The target is nitrogen regulatory protein P-II 1, a bacterial signalling protein that helps control nitrogen assimilation.

Target sequence: MKEIKAIIRPAKLLEVTEELHAIDGLPGVTVSEIKGFGKSRAQNAQDKIVYEMVELVPRIQLEVVVDEDMVEKVVSVIRKHAHTGTAGDGKIFVSTVDDIIKIRTNERGRAAI

The binder is a 122-residue nanobody, numbered sequentially and not by an antibody scheme.

Starting sequence: EVQLVESGGGLVQAGGSLRLFCAASGFSISSYIMAWLRQAPGKRREWVAMIFVDGSTLYADSVKDRFTISRDNAKNTVSLQMNSLKPEDTAIYFCAAVRANPPLGAPLNLHWGQGTQVTVSS

In silico complex, binder last:
Amino acid sequence: MKEIKAIIRPAKLLEVTEELHAIDGLPGVTVSEIKGFGKSRAQNAQDKIVYEMVELVPRIQLEVVVDEDMVEKVVSVIRKHAHTGTAGDGKIFVSTVDDIIKIRTNERGRAAI
Amino acid sequence: EVQLVESGGGLVQAGGSLRLFCAASGFSISSYIMAWLRQAPGKRREWVAMIFVDGSTLYADSVKDRFTISRDNAKNTVSLQMNSLKPEDTAIYFCAAVRANPPLGAPLNLHWGQGTQVTVSS
């Protein structure tokens, strides 16, 4: 099993989720509002660094756990529909899930889904 | 039957106000992120406002400080208060619902309304 975590622009949430909804057999997607903090060097019209950017920027985090054979399809849909071509489009993280435990039933692995 | 039904659209003069409503049936909005989007003639559908399960809100820059999204889980409704309306706010406004809860293996739930027309005259 793989975990897909995506950080995307809020403006892209509904387009991305609409396209994910069209994927047969996709598990539920967790959607969270997050705030991003990063070092950005904003430049003014005189090409000077005006101030180190410290403001928190709102972003959407999507999280889903899928079988390995679904990973490329899900990643492709998220990337395509979250993309604007400008800095701040976000990132997709793919990681291995070693085990899943359903809290209510103590089911493990794939059965926990 | 699962439905989202928008209402409250109409014709209004620039500077005026409208309140849109979205009534959900066949499911409870309490576990859903609720959103408003709009589509102007000849343009792509764009996101307007979002309200999360915990009641936190997020707005597009173009409507920030003029529009207010609210939810009423007991009445199963979402509303959009639109103040200081401009001709560029003219669009069909859609209500949408995305399930926020994370039951692994459950299908993604996404619901759309049919939309309500808002026309702002200059």

The site on the target combines a helical stretch from Pro10 to His21, a loop and strand from Pro27 to Lys35, and strand residues Pro58 to Ile60. In the starting design, the binder's framework meets the helical stretch, CDR2 lies over target Pro10, Leu13, Glu33 and Ile60, and CDR3 reaches both helix and strands. All structures and effects reported here come from computational prediction, and none is measured.

Round 1 tests D54S: predicted binding improves over the starting design. Asp54 in CDR2 has no stable partner, whereas Ser54 forms a hydrogen bond with target Glu33. A neutral hydroxyl plausibly suits this acidic neighbour better than a second carboxylate does. The substitution is carried forward.

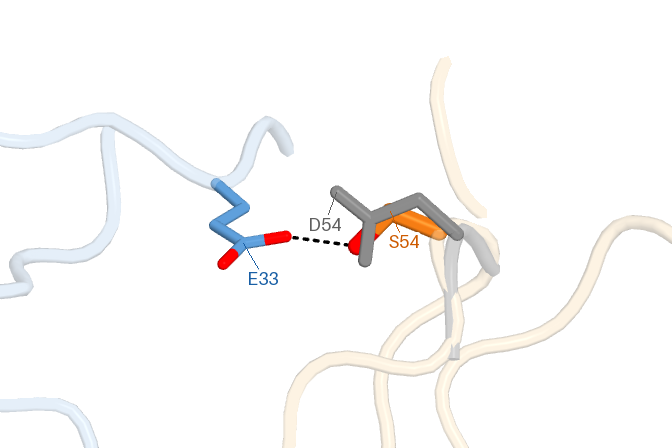
D54S beside target Glu33, with the old binder laid onto the new pose, the old side chain in gray, the new one in orange and the target in blue. Dashes in these pictures mark polar contacts in a single prediction; the text follows the consensus of the predictions, so the two can differ.

In round 2, the P102A variant is predicted to engage the target far more strongly than the running best does. Pro102 in CDR3 rests against target Val29 and Thr30, while Ala102 makes a backbone hydrogen bond to Thr30. Binder Leu104 also gains contact with target Glu63. Proline restricts the backbone and lacks an amide hydrogen, so removing it may help the loop pair with the strand. Ala102 is retained.

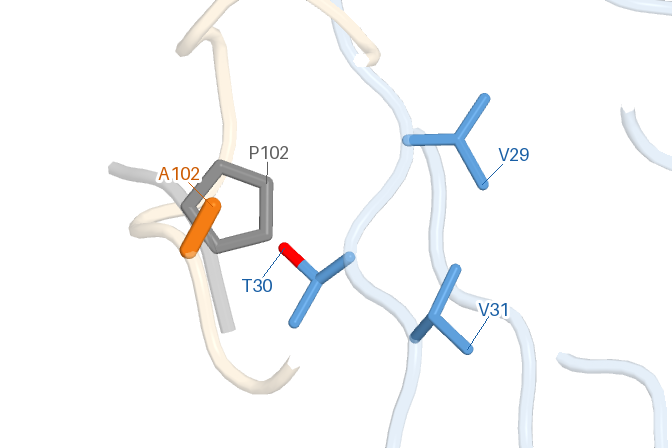
P102A with target Val29, Thr30 and Val31.

Round 3 checks L108I with L110H in silico, and the pair looks like a large downgrade. In CDR3, Leu108 lies against target Thr17 and His21; Ile108 keeps His21 but trades Thr17 for Leu20 and Val29. His110 preserves the leucine's contact with target Glu18 and adds His21. The loop may sit less well along the helix, but the two effects cannot be separated.

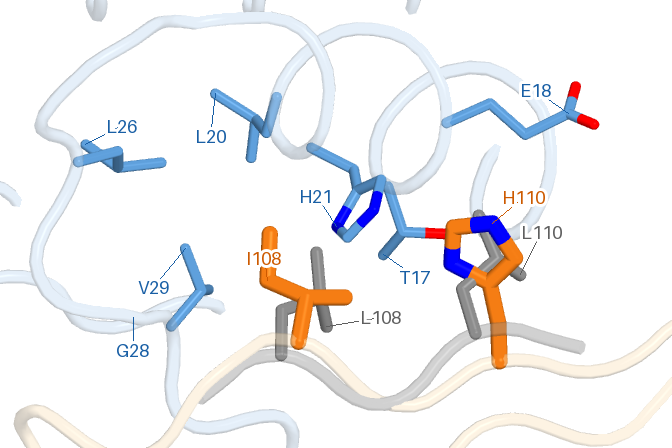
L108I and L110H with target Thr17, Glu18, Leu20, His21 and Val29.

In round 4, N101L with A102T likely disfavors complex formation, by a large computed margin. Asn101 in CDR3 pairs its backbone with that of target Val31 and hydrogen-bonds to Ser32, whereas Leu101 only leans on Thr30. Residue 102 exchanges its bond to target Thr30 for contact with Gly28. Binder Ala100 takes over the Val31 pairing, and binder Ile33 and Val98 lose hydrophobic contacts, suggesting that the loop slips along the strand. Neither substitution is kept.

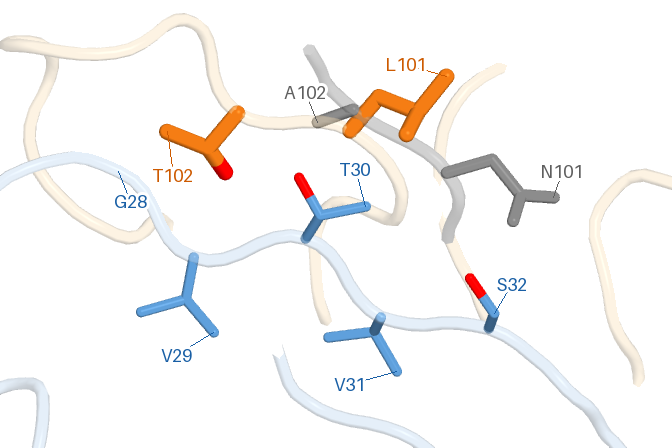
N101L and A102T with target Gly28 through Ser32.

Round 5 tests A96V: modelled binding deteriorates versus the running best. Both side chains, at the base of CDR3, touch target Leu14. With valine, however, binder Trp112 loses its contact with Leu14 and its hydrogen bond to target Glu18. The added bulk appears to disturb a useful neighbour.

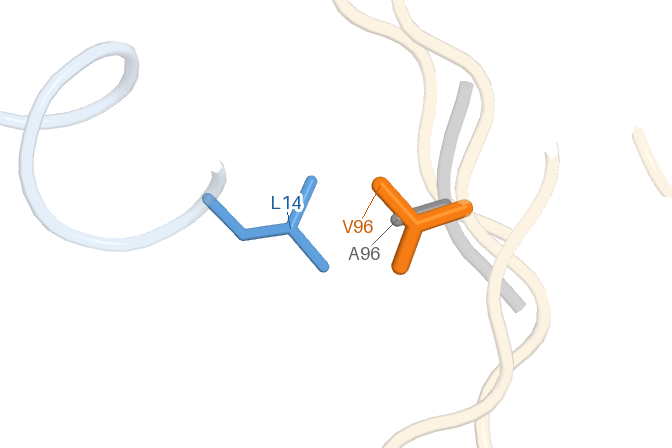
A96V with target Leu14.

In round 6, the L104R variant is expected to engage the target less strongly than the running best does. Leu104 in CDR3 covers target Glu63 and Val65 and makes a backbone hydrogen bond to Thr30. Arg104 instead forms salt bridges with target Glu3 and Glu63, while binder Asn101 loses its bond to target Ser32. The charge pairs apparently do not repay the lost packing and hydrogen bonds.

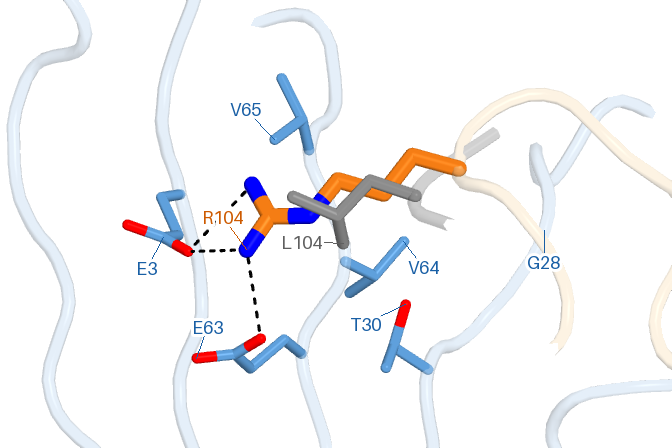
L104R with target Glu3, Thr30, Glu63 and Val65.

Checked in silico in round 7, F52Y looks about neutral. Phe52 in CDR2 sits against target Pro10, Glu33 and Ile60. Tyr52 exchanges Pro10 for Pro58 and hydrogen-bonds to the backbone of target Arg59, but the bond between binder Asn101 and target Ser32 is lost. Gains and losses may cancel, and Phe52 stays.

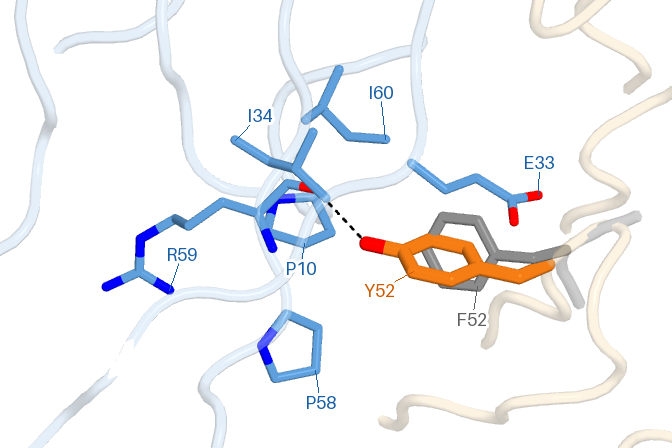
F52Y with target Pro10, Glu33, Pro58, Arg59 and Ile60.

In round 8, F52N is predicted to disfavor complex formation. Asn52 touches and hydrogen-bonds to target Glu33 but no longer reaches Pro10 or Ile60. Elsewhere, binder Ala35 gains contact with target Leu14, and binder Trp112 loses its bond to target Glu18. A small polar group seems a poor replacement for a ring that spans this largely hydrophobic patch.

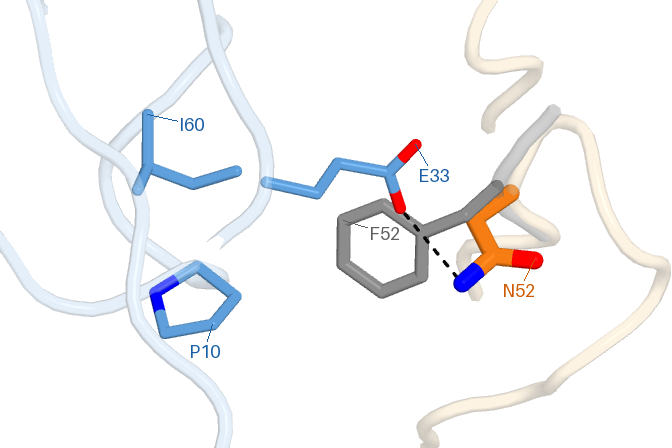
F52N with target Pro10, Glu33 and Ile60.

Round 9 combines S56Q and G105H: predicted binding improves over the running best. Ser56 in CDR2 only grazes target Glu33 and Lys35, and Gly105 in CDR3 scarcely meets Gly28. Gln56 now rests on target Pro58 and His105 on target Pro27, while binder Ser54 gains a backbone hydrogen bond to Glu33. The larger side chains probably extend the contact surface, although neither can be credited alone. Both are carried forward.

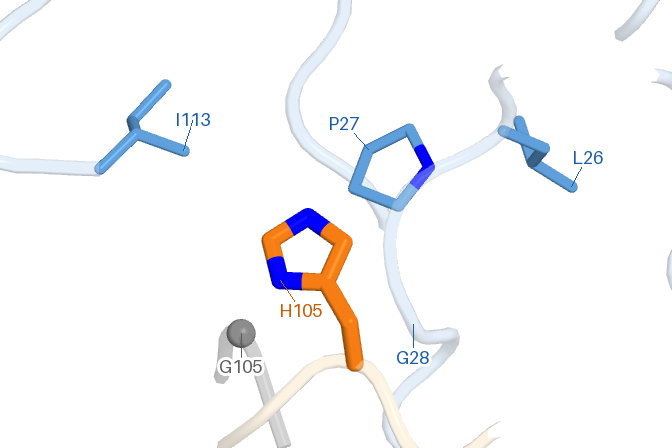
G105H with target Leu26, Pro27, Gly28 and Ile113, with the old binder laid onto the new pose.

In round 10, the A100Y variant is modelled to engage the target far less strongly than the running best does. Ala100 in CDR3 just brushes target Val31, whereas Tyr100 presses against Ser32 and Glu33. Binder Gln56 gains a hydrogen bond to target Lys35, but binder Ile33 loses its packing against Glu33, Val53 its backbone bond to Glu33, and Phe52 its contact with target Pro58. The ring may push CDR1 and CDR2 away from the target.

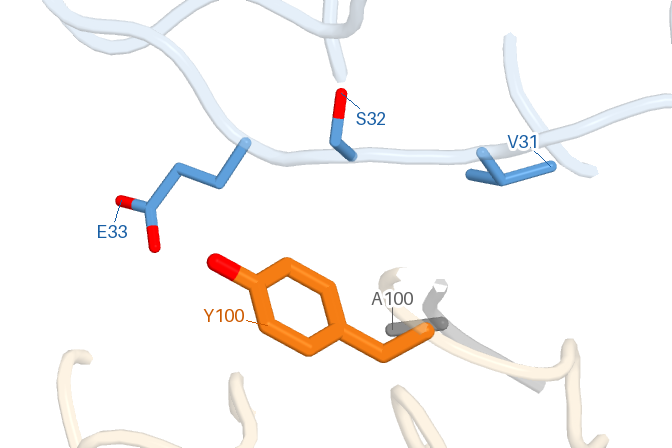
A100Y with target Val31, Ser32 and Glu33.

Round 11 checks Q56E in silico, and the result is roughly a tie. Glu56 keeps the contact with target Pro58 and adds a salt bridge to Lys35, while binder Arg44 gains one with target Glu15. Such pairs may bring little net benefit because charged groups give up water to form them. Gln56 remains.

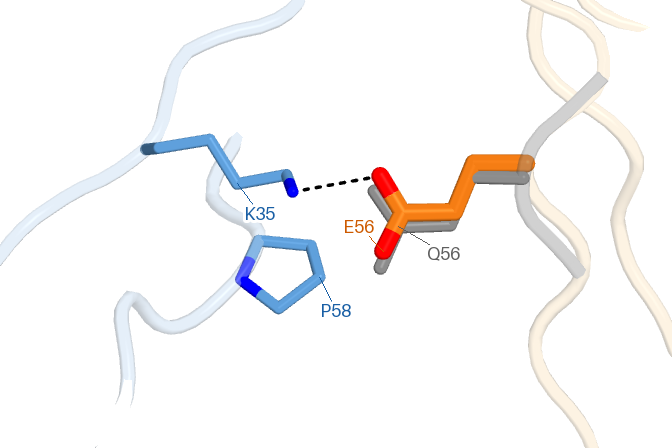
Q56E with target Lys35 and Pro58.

In round 12, P103D is expected to leave complex formation essentially unaffected. Proline and aspartate both make only marginal contact with target Thr30, which suggests that this CDR3 side chain contributes little. The running best keeps Pro103.

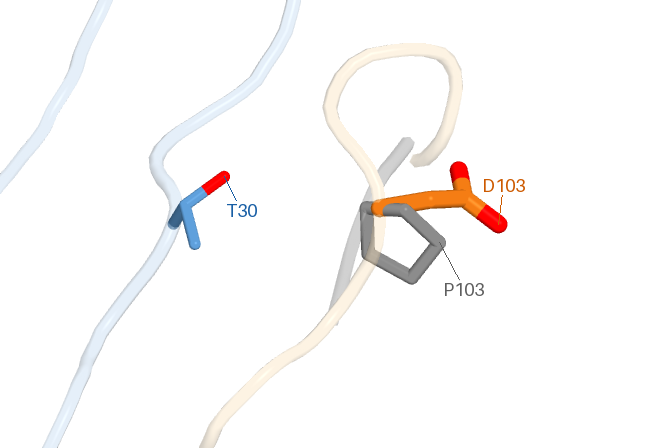
P103D with target Thr30.

Round 13 tests Q56R: computed binding deteriorates versus the running best. Arg56 still meets target Pro58 and forms a salt bridge with Glu33, but it also brings a positive charge against Lys35. Binder Ile33 no longer packs against Glu33, Val53 loses its backbone bond there, and Phe52 leaves Pro58. Repulsion and disturbed neighbours probably outweigh the new bridge.

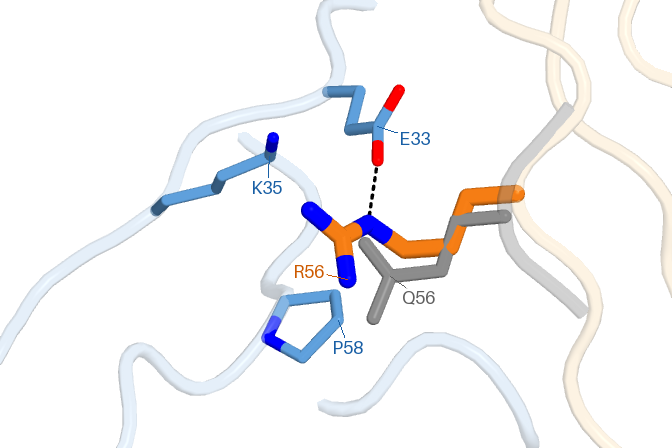
Q56R with target Glu33, Lys35 and Pro58.

In round 14, the variant with H105G and A106Q is predicted to engage the target about as strongly as the running best does. Gly105 gives up the contact with target Pro27, and Gln106, like the alanine before it, only skims the target near Gly28. This hints that His105 was not the main contributor in round 9, although compensation by Gln106 cannot be excluded. The pair is not adopted.

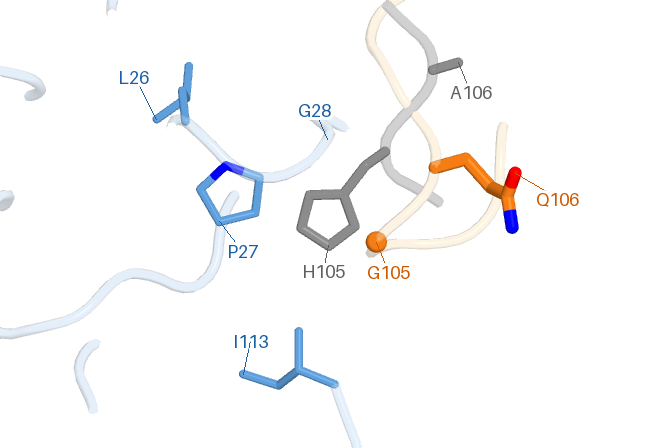
H105G and A106Q with target Leu26, Pro27, Gly28 and Ile113.

Checked in silico in round 15, A96W looks like a downgrade. Trp96 still touches target Leu14 and adds a hydrogen bond to Glu18, while binder Ser54 and Leu110 gain contacts with target Glu33 and His21, respectively. However, binder Val98 loses target Leu14 and Val31, and binder Leu58 loses target Pro58. As with valine, extra bulk here seems to come at the expense of other packing.

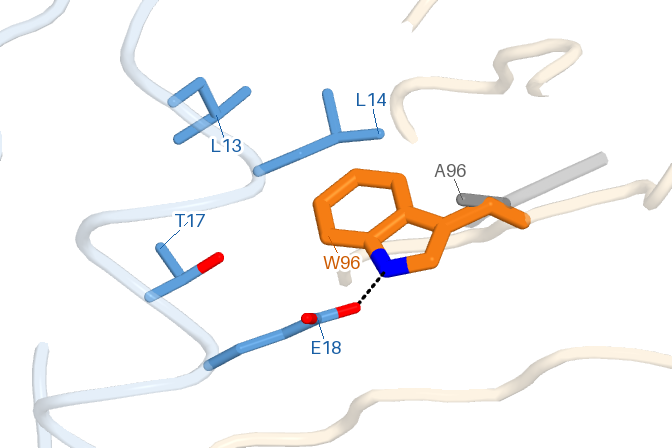
A96W with target Leu13, Leu14, Thr17 and Glu18.

In round 16, F52K likely disfavors complex formation, and the predicted loss is large. Phe52 in the running best spans target Pro10, Glu33, Pro58 and Ile60, whereas Lys52 touches only Glu33 and forms no salt bridge. Binder Ser54 also loses its backbone bond to Glu33, and Gln56 leaves Pro58. Together with the tyrosine and asparagine results, this points to a need for an aromatic ring.

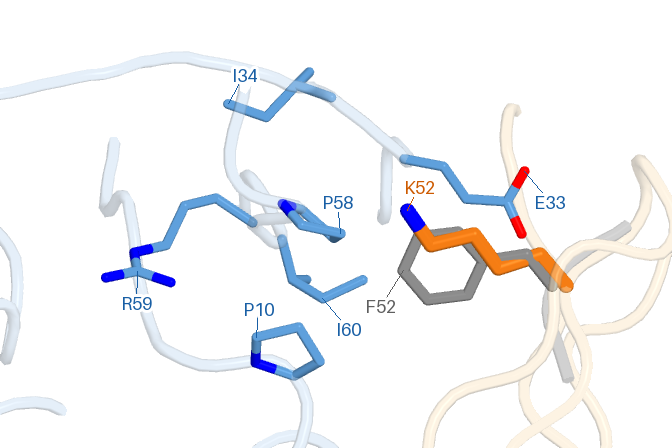
F52K with target Pro10, Glu33, Pro58 and Ile60.

Round 17 tests L110R: modelled binding holds about steady versus the running best. Arg110 keeps the leucine's packing against target Glu18, forms a salt bridge with it, and touches and hydrogen-bonds to His21. Framework Arg45 loses its own bridge to Glu18, however, and binder Val98 leaves target Leu14. One arginine appears to displace the other as the partner of Glu18. Leu110 stays.

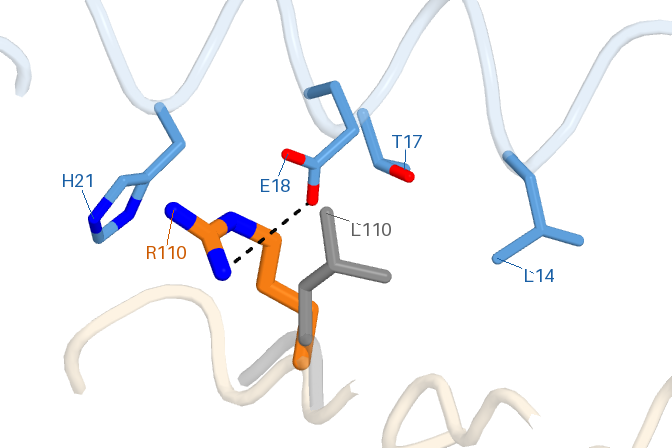
L110R with target Leu14, Thr17, Glu18 and His21.

In round 18, the A100T variant is computed to engage the target about as strongly as the running best does. Thr100 makes fuller contact with target Val31 than alanine does, and binder Leu104 gains contact with target Val65. The position seems to accept a modest increase in size without benefiting from it, and Ala100 is kept.

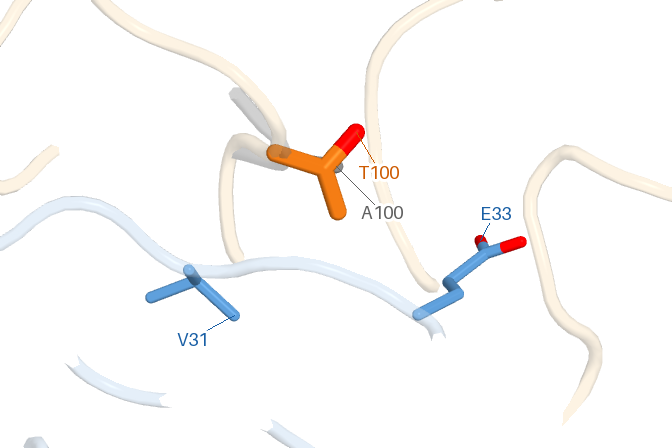
A100T with target Val31 and Glu33.

The best design in the series is that of round 9, which carries D54S, S56Q, P102A and G105H. It is predicted to bind far better than the starting design, and its interface is modelled with confidence.

Final sequence: EVQLVESGGGLVQAGGSLRLFCAASGFSISSYIMAWLRQAPGKRREWVAMIFVSGQTLYADSVKDRFTISRDNAKNTVSLQMNSLKPEDTAIYFCAAVRANAPLHAPLNLHWGQGTQVTVSS

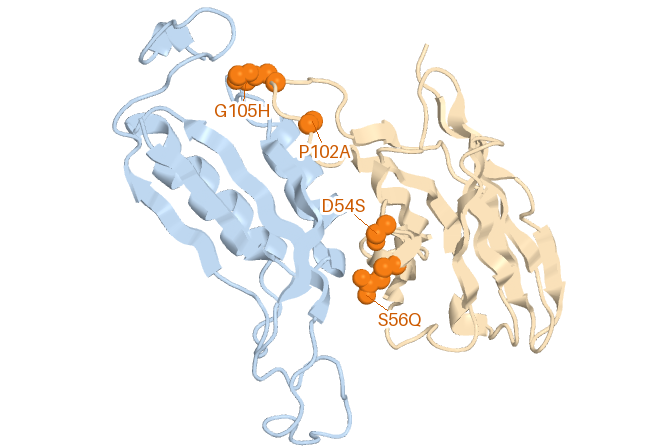
The final complex, with the target in pale blue, the binder in pale orange and the side chains that differ from the start as orange spheres.

The predictions favor a binder that covers the target's helical stretch while bonding through its backbone to the strand from Thr30 to Glu33. Hydrophobic binder residues Ile33, Leu37, Trp47, Met50, Val98 and Trp112 cover target Pro10 to Leu14, and binder Arg45 and Trp112 supply polar partners for target Glu18. Along the strand, binder Val53, Ser54, Asn101 and Ala102 provide the backbone hydrogen bonds. The preferred binder side chains are an aromatic ring at 52, serine over aspartate at 54, glutamine or glutamate at 56, alanine at 96 and 102, a small residue at 100 and leucine over arginine at 104. Positions 103, 105 and 106 appear more tolerant.

The predictions disfavor asparagine or lysine at 52, arginine at 56, added bulk at 96, a large ring at 100 and proline at 102, as well as the pairs N101L with A102T and L108I with L110H. No variant with a new salt bridge improves predicted binding, so existing packing and backbone hydrogen bonds are best not traded for charge pairs.